Editing a nanobody against a peptidyl-prolyl cis-trans isomerase

The target was a peptidyl-prolyl cis-trans isomerase with this sequence: MNGMKVETLKQGSGEESKNGDTVNVHYTGTLEDGTKFDSSVDRNQPFSFTLGAGQVIKGWDLGVLGMKIGEKRKLTIPSDLGYGSTGTPGGPIPPNATLIFEVELLGINN

The starting nanobody, numbered sequentially rather than by an antibody scheme, was: QVQLQESGGGLVQAGGSLRLTCALSERISSIYAAGWFRQPPGKEREFVASLNVSSGSTHYTDSVKGRFTISRDNAENTLYLQMNSLKTEDTAVYYCAALKYYYGPSLNLFDYWGQGTQVTVSS

This is the structural model for those sequences.
Amino acid sequence: MNGMKVETLKQGSGEESKNGDTVNVHYTGTLEDGTKFDSSVDRNQPFSFTLGAGQVIKGWDLGVLGMKIGEKRKLTIPSDLGYGSTGTPGGPIPPNATLIFEVELLGINN
Amino acid sequence: QVQLQESGGGLVQAGGSLRLTCALSERISSIYAAGWFRQPPGKEREFVASLNVSSGSTHYTDSVKGRFTISRDNAENTLYLQMNSLKTEDTAVYYCAALKYYYGPSLNLFDYWGQGTQVTVSS
Repeated sequence: MNGMKVETLKQGSGEESKNGDTVNVHYTGTLEDGTKFDSSVDRNQPFSFTLGAGQVIKGWDLGVLGMKIGEKRKLTIPSDLGYGSTGTPGGPIPPNATLIFEVELLGINN
Repeated sequence: QVQLQESGGGLVQAGGSLRLTCALSERISSIYAAGWFRQPPGKEREFVASLNVSSGSTHYTDSVKGRFTISRDNAENTLYLQMNSLKTEDTAVYYCAALKYYYGPSLNLFDYWGQGTQVTVSS
């Protein structure tokens, strides 16, 4: 998973998230130039997914793994762990984009 | 569920024009993005054009820029692909597609697809 940078911004406590868990997060995503392309915080609606199941870009399945509730991470995701050379046609991600996410784990399995 | 129905395909001579229409079962304002894809004979389905519903932003594959225009009519609840200066290479089955929701970390693949309409460009 070369090239992905993971920085702890805030410590959490309790059990670590594991593959197979349903996790509940808040996130804000920006491009390298600082352009915000999406935020669950702006919608006031947390995002849930099954960790390690390929429901999200690979950088997220790798970067959210092991988070504790209350933990916040900054993930710098190279394009091969994100949306690749395709980006998101009709969406905000250009080809070959590096993605920056701040992710806060809010809950595990509820 | 978003249902999509294409129409307007057919046989056209090179250099000609054709307009494809896609009728949506939901209001176009209820989806995040809509687009057109095509599958040329013997090839994989490929992206042609897309439209972000809220911003009106459009995106085109390089081979159709300047020749194709994606647009919509909210009152008729339809998506269009205006295809000008057609080339034999544009021959394909054309599909209308929709992405209902965009969530930043999700794979964000188009979820809903029409049945396709054949476009054949003769020399």

All structures and binding outcomes here are computational predictions, and none was measured.

The first mutant, p.Pro105Thr in the binder's CDR3, was predicted to destabilize the complex. The proline had nestled against target Tyr27, Phe47, Val56 and Trp60, with a backbone hydrogen bond to Ile57. Threonine yielded no reliable binding pose, suggesting that this hydrophobic pocket suited a rigid, nonpolar ring. Proline stayed.

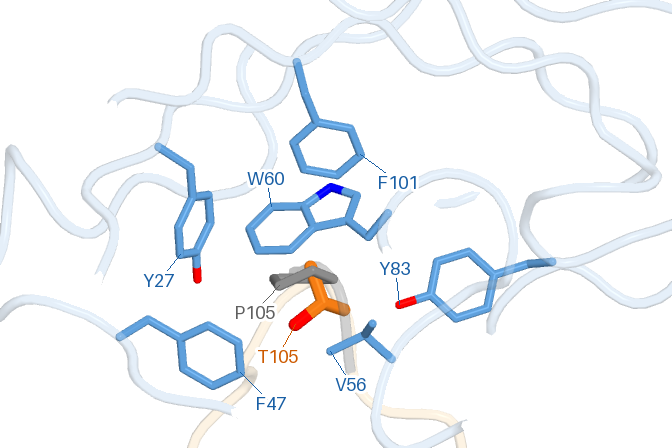
The p.Pro105Thr site is shown with target Tyr27, Phe47, Val56 and Trp60, with the old side chain in gray, the new in orange and target residues in blue. Each close-up shows one of several predicted models, with close polar atoms joined by dashes; the text goes by what most predictions agree on, which may be fewer bonds.

Also in CDR3, p.Tyr103Ile was predicted to be neutral. Tyrosine had leaned on target Arg43 and Phe47, whereas isoleucine reached only Phe47. The arginine contact therefore seemed dispensable, but the edit was not adopted.

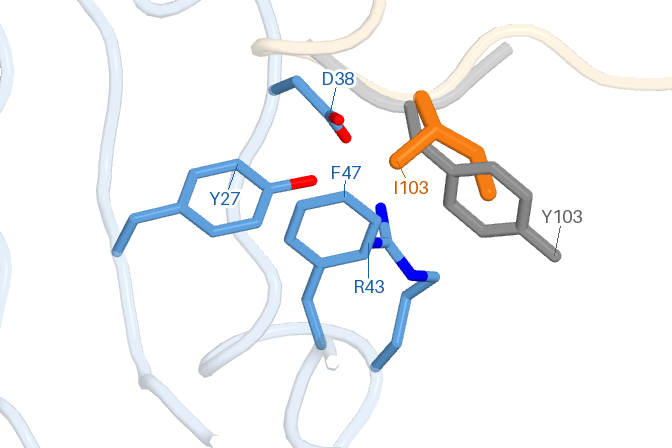
The p.Tyr103Ile edit is shown beside target Arg43 and Phe47.

With p.Leu99Tyr in CDR3, predicted binding was stronger. Leucine had made no consistent target contact, while tyrosine formed hydrogen bonds to the backbone of target Pro89 and Gly91. Its length and hydroxyl probably let it reach a loop with few side chains to grip. Elsewhere, binder Tyr102 gained contact with target Phe37 and Asp38, and binder Leu107 formed a backbone hydrogen bond with target Gln55, although binder Asn108 lost its bond to target Tyr83. This became the best design so far.

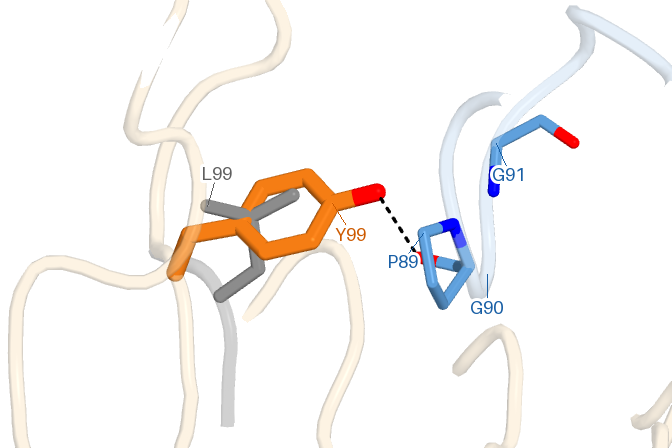
The p.Leu99Tyr edit is shown with target Pro89, Gly90 and Gly91.

The CDR2 edit p.Ser50Ala was predicted to be beneficial and was carried forward. Serine had touched target Pro89 and donated a hydrogen bond to the Gly90 backbone, and alanine kept only the Pro89 contact. The contacts alone did not explain the gain. Possibly the bond had not repaid the cost of stripping water from the hydroxyl.

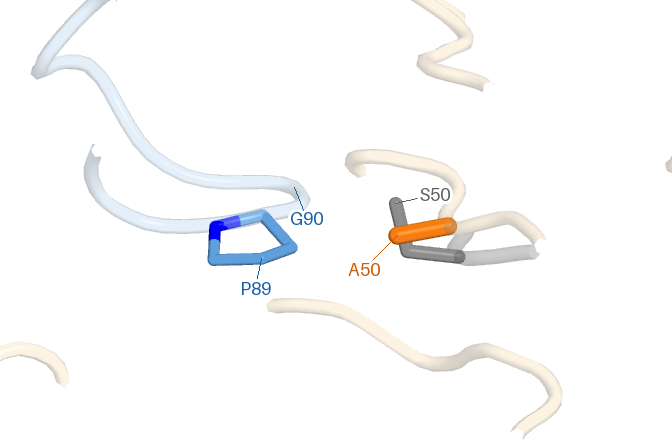
The p.Ser50Ala edit is shown next to target Pro89 and Gly90.

In CDR1, p.Tyr32Arg weakened predicted binding. The tyrosine had rested against target Pro92, but arginine only grazed Gly90 and Pro92. A flexible, charged side chain may have been a poor partner for this uncharged loop, and tyrosine was retained.

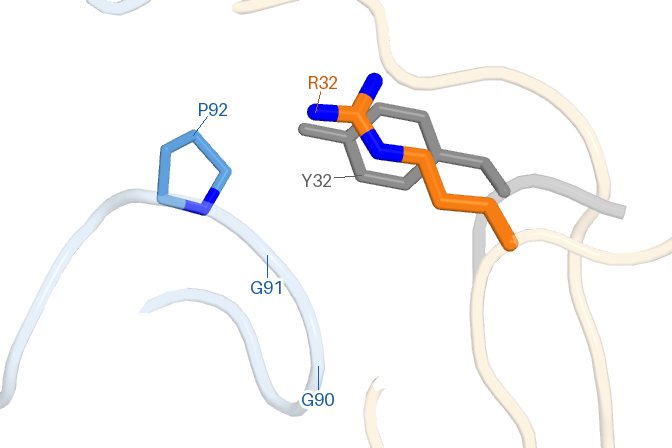
The p.Tyr32Arg edit is shown near target Gly90, Gly91 and Pro92.

Removing a CDR3 hydroxyl with p.Tyr102Phe was predicted to stabilize the complex. Phenylalanine preserved the tyrosine's contacts with target Phe37, Asp38, Thr88 and Pro92 and added Ile93. The plain ring probably settled more readily into these largely nonpolar surroundings. The mutant became the best design so far, now carrying Ala50, Tyr99 and Phe102.

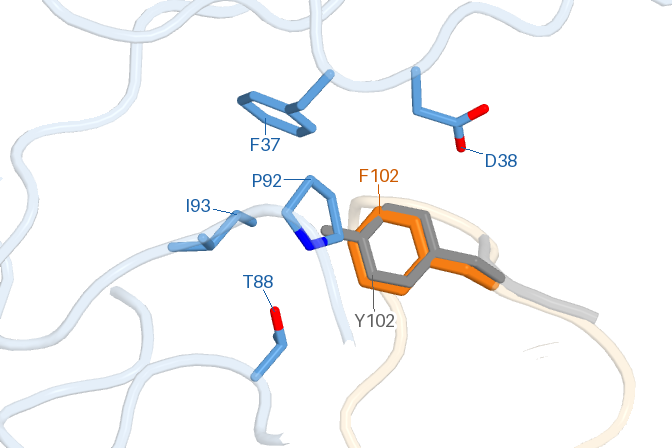
The p.Tyr102Phe edit is shown among target Phe37, Asp38, Thr88, Pro92 and Ile93.

The mutant p.Leu51Pro in CDR2 was predicted to be strongly deleterious and was discarded. Both side chains merely brushed target Gly90. However, binder Asn52 lost its hydrogen bond to the Gly90 backbone and binder His59 lost its contact with that residue, even as binder Leu107 gained contact with target Gln55 and Tyr83. The leucine may have supported the shape of CDR2, allowing its neighbors to meet the target.

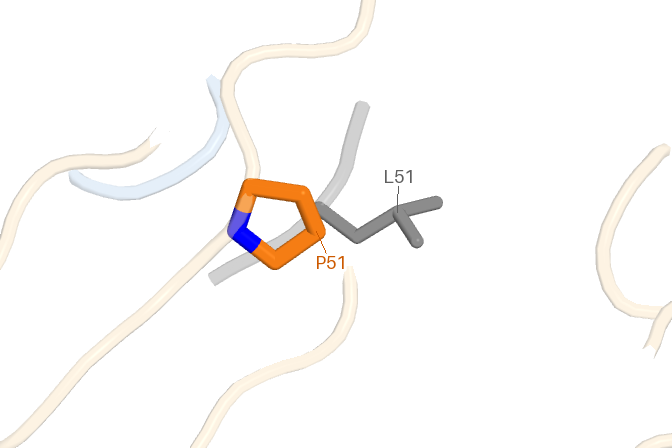
The p.Leu51Pro edit is shown with no target residue close enough to draw.

Predicted binding was much weaker with p.Phe102Leu in CDR3. Leucine still touched target Asp38 and Pro92 but let go of Phe37, Thr88 and Ile93. Nearby, binder Pro105 exchanged its contact with target Tyr27 for one with Ile57, and the backbone hydrogen bond to target Tyr83 moved from binder Gly104 to Pro105. Hydrophobicity alone seemed insufficient without the breadth of an aromatic ring, so phenylalanine remained.

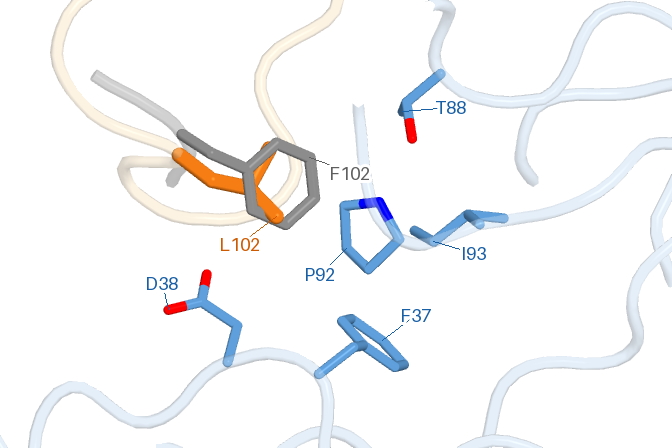
The p.Phe102Leu edit is shown with target Phe37, Asp38, Thr88, Pro92 and Ile93.

Back in CDR2, p.Leu51Asp was predicted to destabilize the complex greatly and was rejected. Aspartate lacked even the leucine's faint contact with target Gly90. Binder Ala50 and Phe110 came away from target Pro89, and binder Tyr99 lost its hydrogen bond to that residue, while binder Leu107 picked up target Gln55. As with proline, the effects appeared mainly at other positions, consistent with a structural role for the leucine.

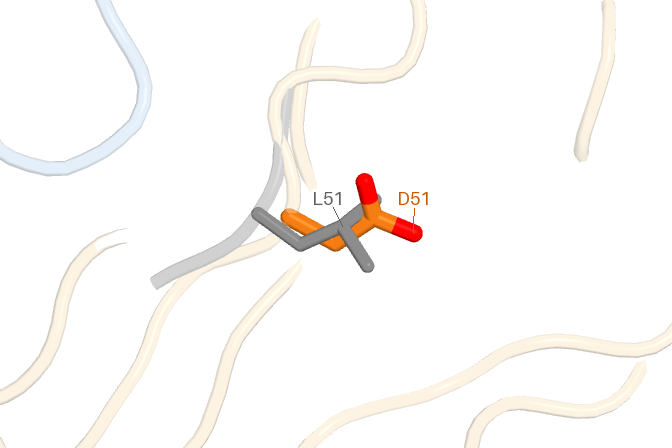
The p.Leu51Asp edit is shown without target residues, since none lies close enough.

The CDR3 edit p.Leu109Thr was predicted to be deleterious and was set aside. Leucine had lain against target Thr88, whereas threonine made no lasting contact. The shorter, more polar side chain probably could not cover the same surface.

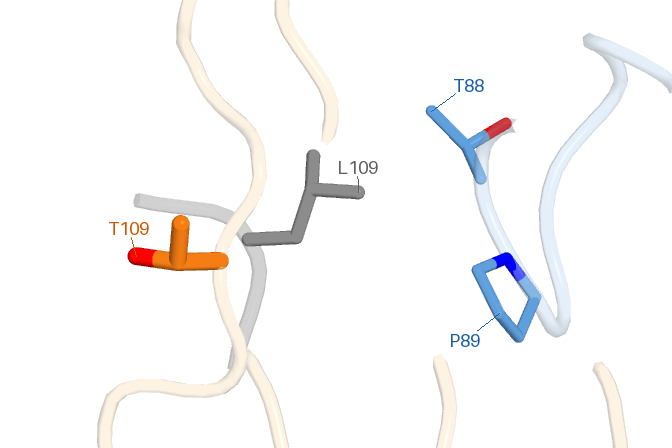
The p.Leu109Thr edit is shown beside target Thr88 and Pro89.

Adding a methyl group in CDR3 with p.Gly104Ala left predicted binding about the same. The glycine backbone had formed hydrogen bonds with target Tyr27, Asp38 and Tyr83. Alanine lost the Tyr83 bond but touched target Phe37 and Phe101. Meanwhile, binder Phe102 lost contact with target Phe37, and binder Leu107 gained contact with target Gln55. These gains and losses may have cancelled, and the best design so far kept glycine.

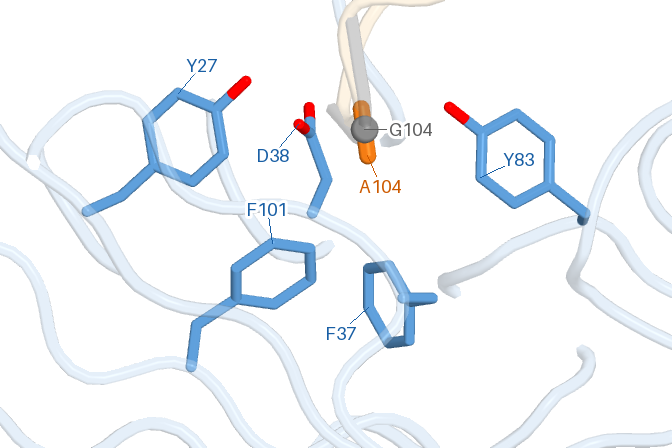
The p.Gly104Ala edit is shown among target Tyr27, Phe37, Asp38, Tyr83 and Phe101.

For p.Tyr32Val in CDR1, predicted binding was weaker, and the edit was dropped. By now the tyrosine only skimmed target Gly90, Gly91 and Pro92. Valine skimmed Gly90 alone, and binder His59 lost its contact with that glycine. Such light contacts explained little, though both replacements at this position hinted that the aromatic ring was useful.

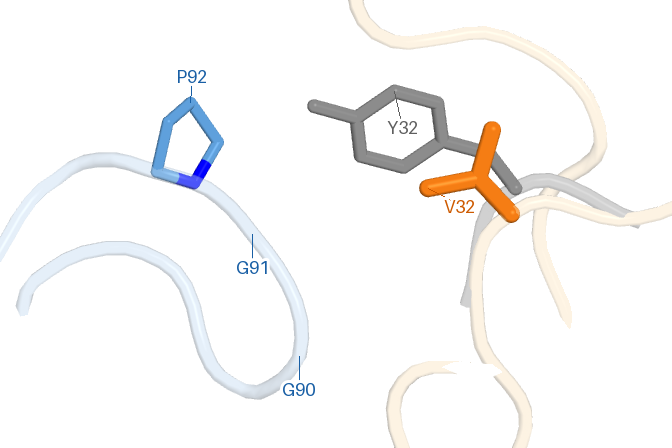
The p.Tyr32Val edit is shown near target Gly90, Gly91 and Pro92.

The conservative CDR3 edit p.Leu107Ile was predicted to be neutral. Both residues made a backbone hydrogen bond with target Gln55 and touched Val56, but isoleucine traded side-chain contact with Ile57 for Gln55. Either branched shape seemed to fit, and leucine was left in place.

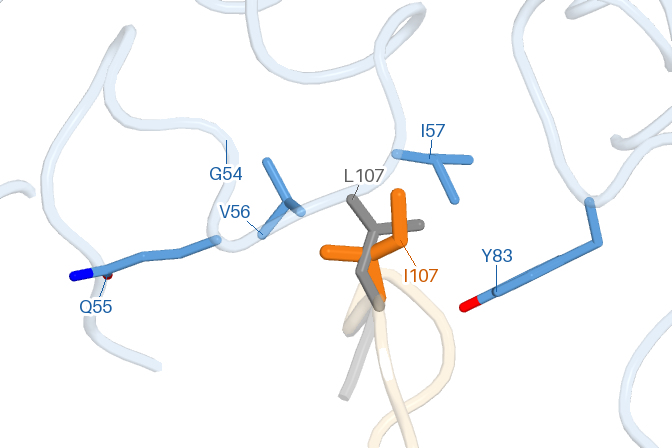
The p.Leu107Ile edit is shown alongside target Gln55, Val56 and Ile57.

In CDR3, p.Phe102Asp was predicted to be severely deleterious. The ring had bridged target Phe37, Asp38, Thr88, Pro92 and Ile93, and with aspartate no dependable pose emerged. The edit removed a broad nonpolar surface and probably brought a negative charge near target Asp38. It was not kept.

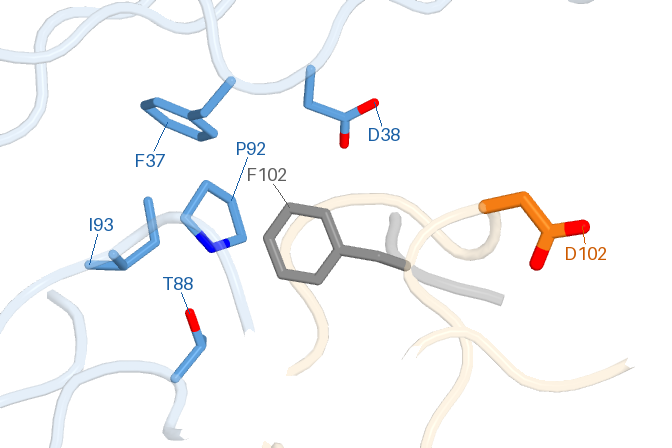
The p.Phe102Asp edit is shown with target Phe37, Asp38, Thr88, Pro92 and Ile93.

The mutant p.Leu109Lys, also in CDR3, was predicted to destabilize the complex and was abandoned. Lysine did not hold the leucine's contact with target Thr88. Binder His59 lost contact with target Gly90, and binder Tyr99 and Gly104 lost hydrogen bonds to target Gly91 and Tyr27, respectively, although binder Leu107 gained target Gln55. Since length did not rescue the contact that threonine had also lost, nonpolar character probably mattered here.

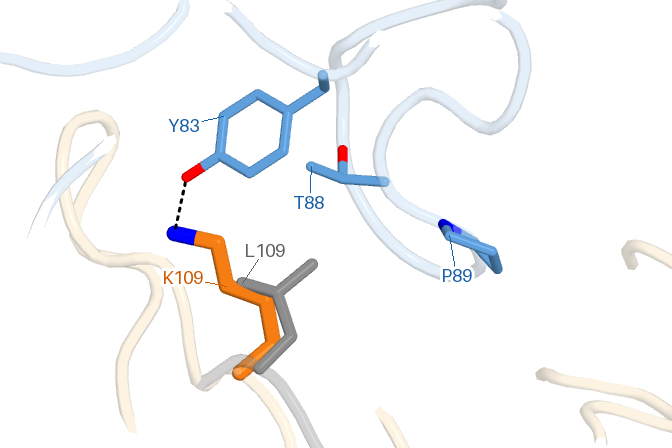
The p.Leu109Lys edit is shown near target Tyr83, Thr88 and Pro89.

Enlarging a CDR3 ring with p.Tyr99Trp made predicted binding far weaker. Tryptophan pressed against target Thr88 and Gly91 but lacked the tyrosine's hydrogen bonds to the Pro89 and Gly91 backbone. Binder Tyr32 gained contact with target Gly91, yet binder Phe102 lost target Thr88 and Ile93, and binder Phe110 lost target Pro89. Bulk apparently could not replace a well-placed hydroxyl and may have crowded the loop, so tyrosine stayed.

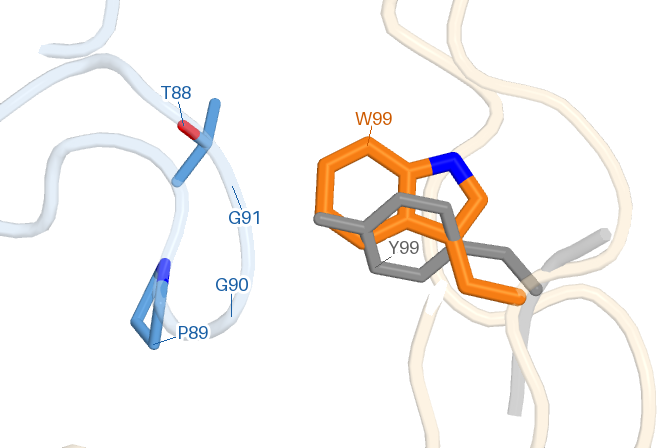
The p.Tyr99Trp edit is shown against target Thr88, Pro89, Gly90 and Gly91.

The CDR3 edit p.Ser106Ile was predicted to be beneficial and was adopted. Isoleucine kept the serine's backbone hydrogen bond to target Tyr83 and added side-chain contact with target Phe47. Covering that aromatic surface probably outweighed the loss of the bond between binder Gly104 and target Tyr27.

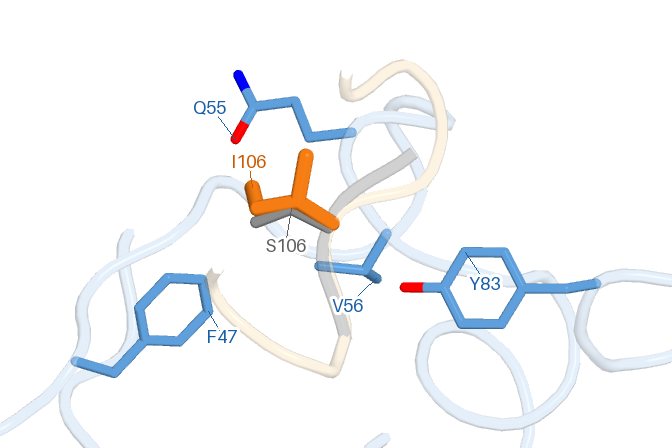
The p.Ser106Ile edit is shown with target Phe47, Gln55, Val56 and Tyr83.

The best design overall combined p.Ser50Ala, p.Leu99Tyr, p.Tyr102Phe and p.Ser106Ile. It had a confidently modelled interface and much stronger predicted binding than the starting nanobody.

Its sequence was: QVQLQESGGGLVQAGGSLRLTCALSERISSIYAAGWFRQPPGKEREFVAALNVSSGSTHYTDSVKGRFTISRDNAENTLYLQMNSLKTEDTAVYYCAAYKYFYGPILNLFDYWGQGTQVTVSS

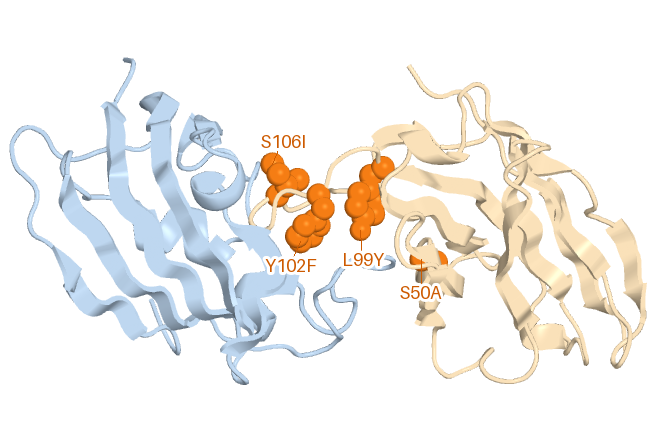
The whole final complex is shown with the target in pale blue, the binder in pale orange and the side chains that differ from the start as orange spheres.

For this target, the predictions favored a largely nonpolar CDR3 anchored by backbone hydrogen bonds. Binder Pro105 occupied the pocket lined by target Tyr27, Phe47, Val56 and Trp60, with Ile106 extending the contact on target Phe47. Binder position 102 did best with an aromatic ring lacking a hydroxyl, spanning from target Phe37 to Pro92 and Ile93. There was some freedom nearby, with tyrosine or isoleucine at binder position 103, glycine or alanine at 104, and leucine or isoleucine at 107.

Along the target loop from Thr88 to Pro92, the predictions favored binder Tyr99 for its hydrogen bonds to the backbone, a small nonpolar Ala50 against target Pro89, and Leu109 against target Thr88. They also favored keeping binder Leu51 and Tyr32, despite their sparse contacts. They disfavored charged replacements at binder positions 32, 51, 102 and 109, threonine at 105 or 109, proline at 51, valine at 32, loss of the ring at 102, and tryptophan at 99.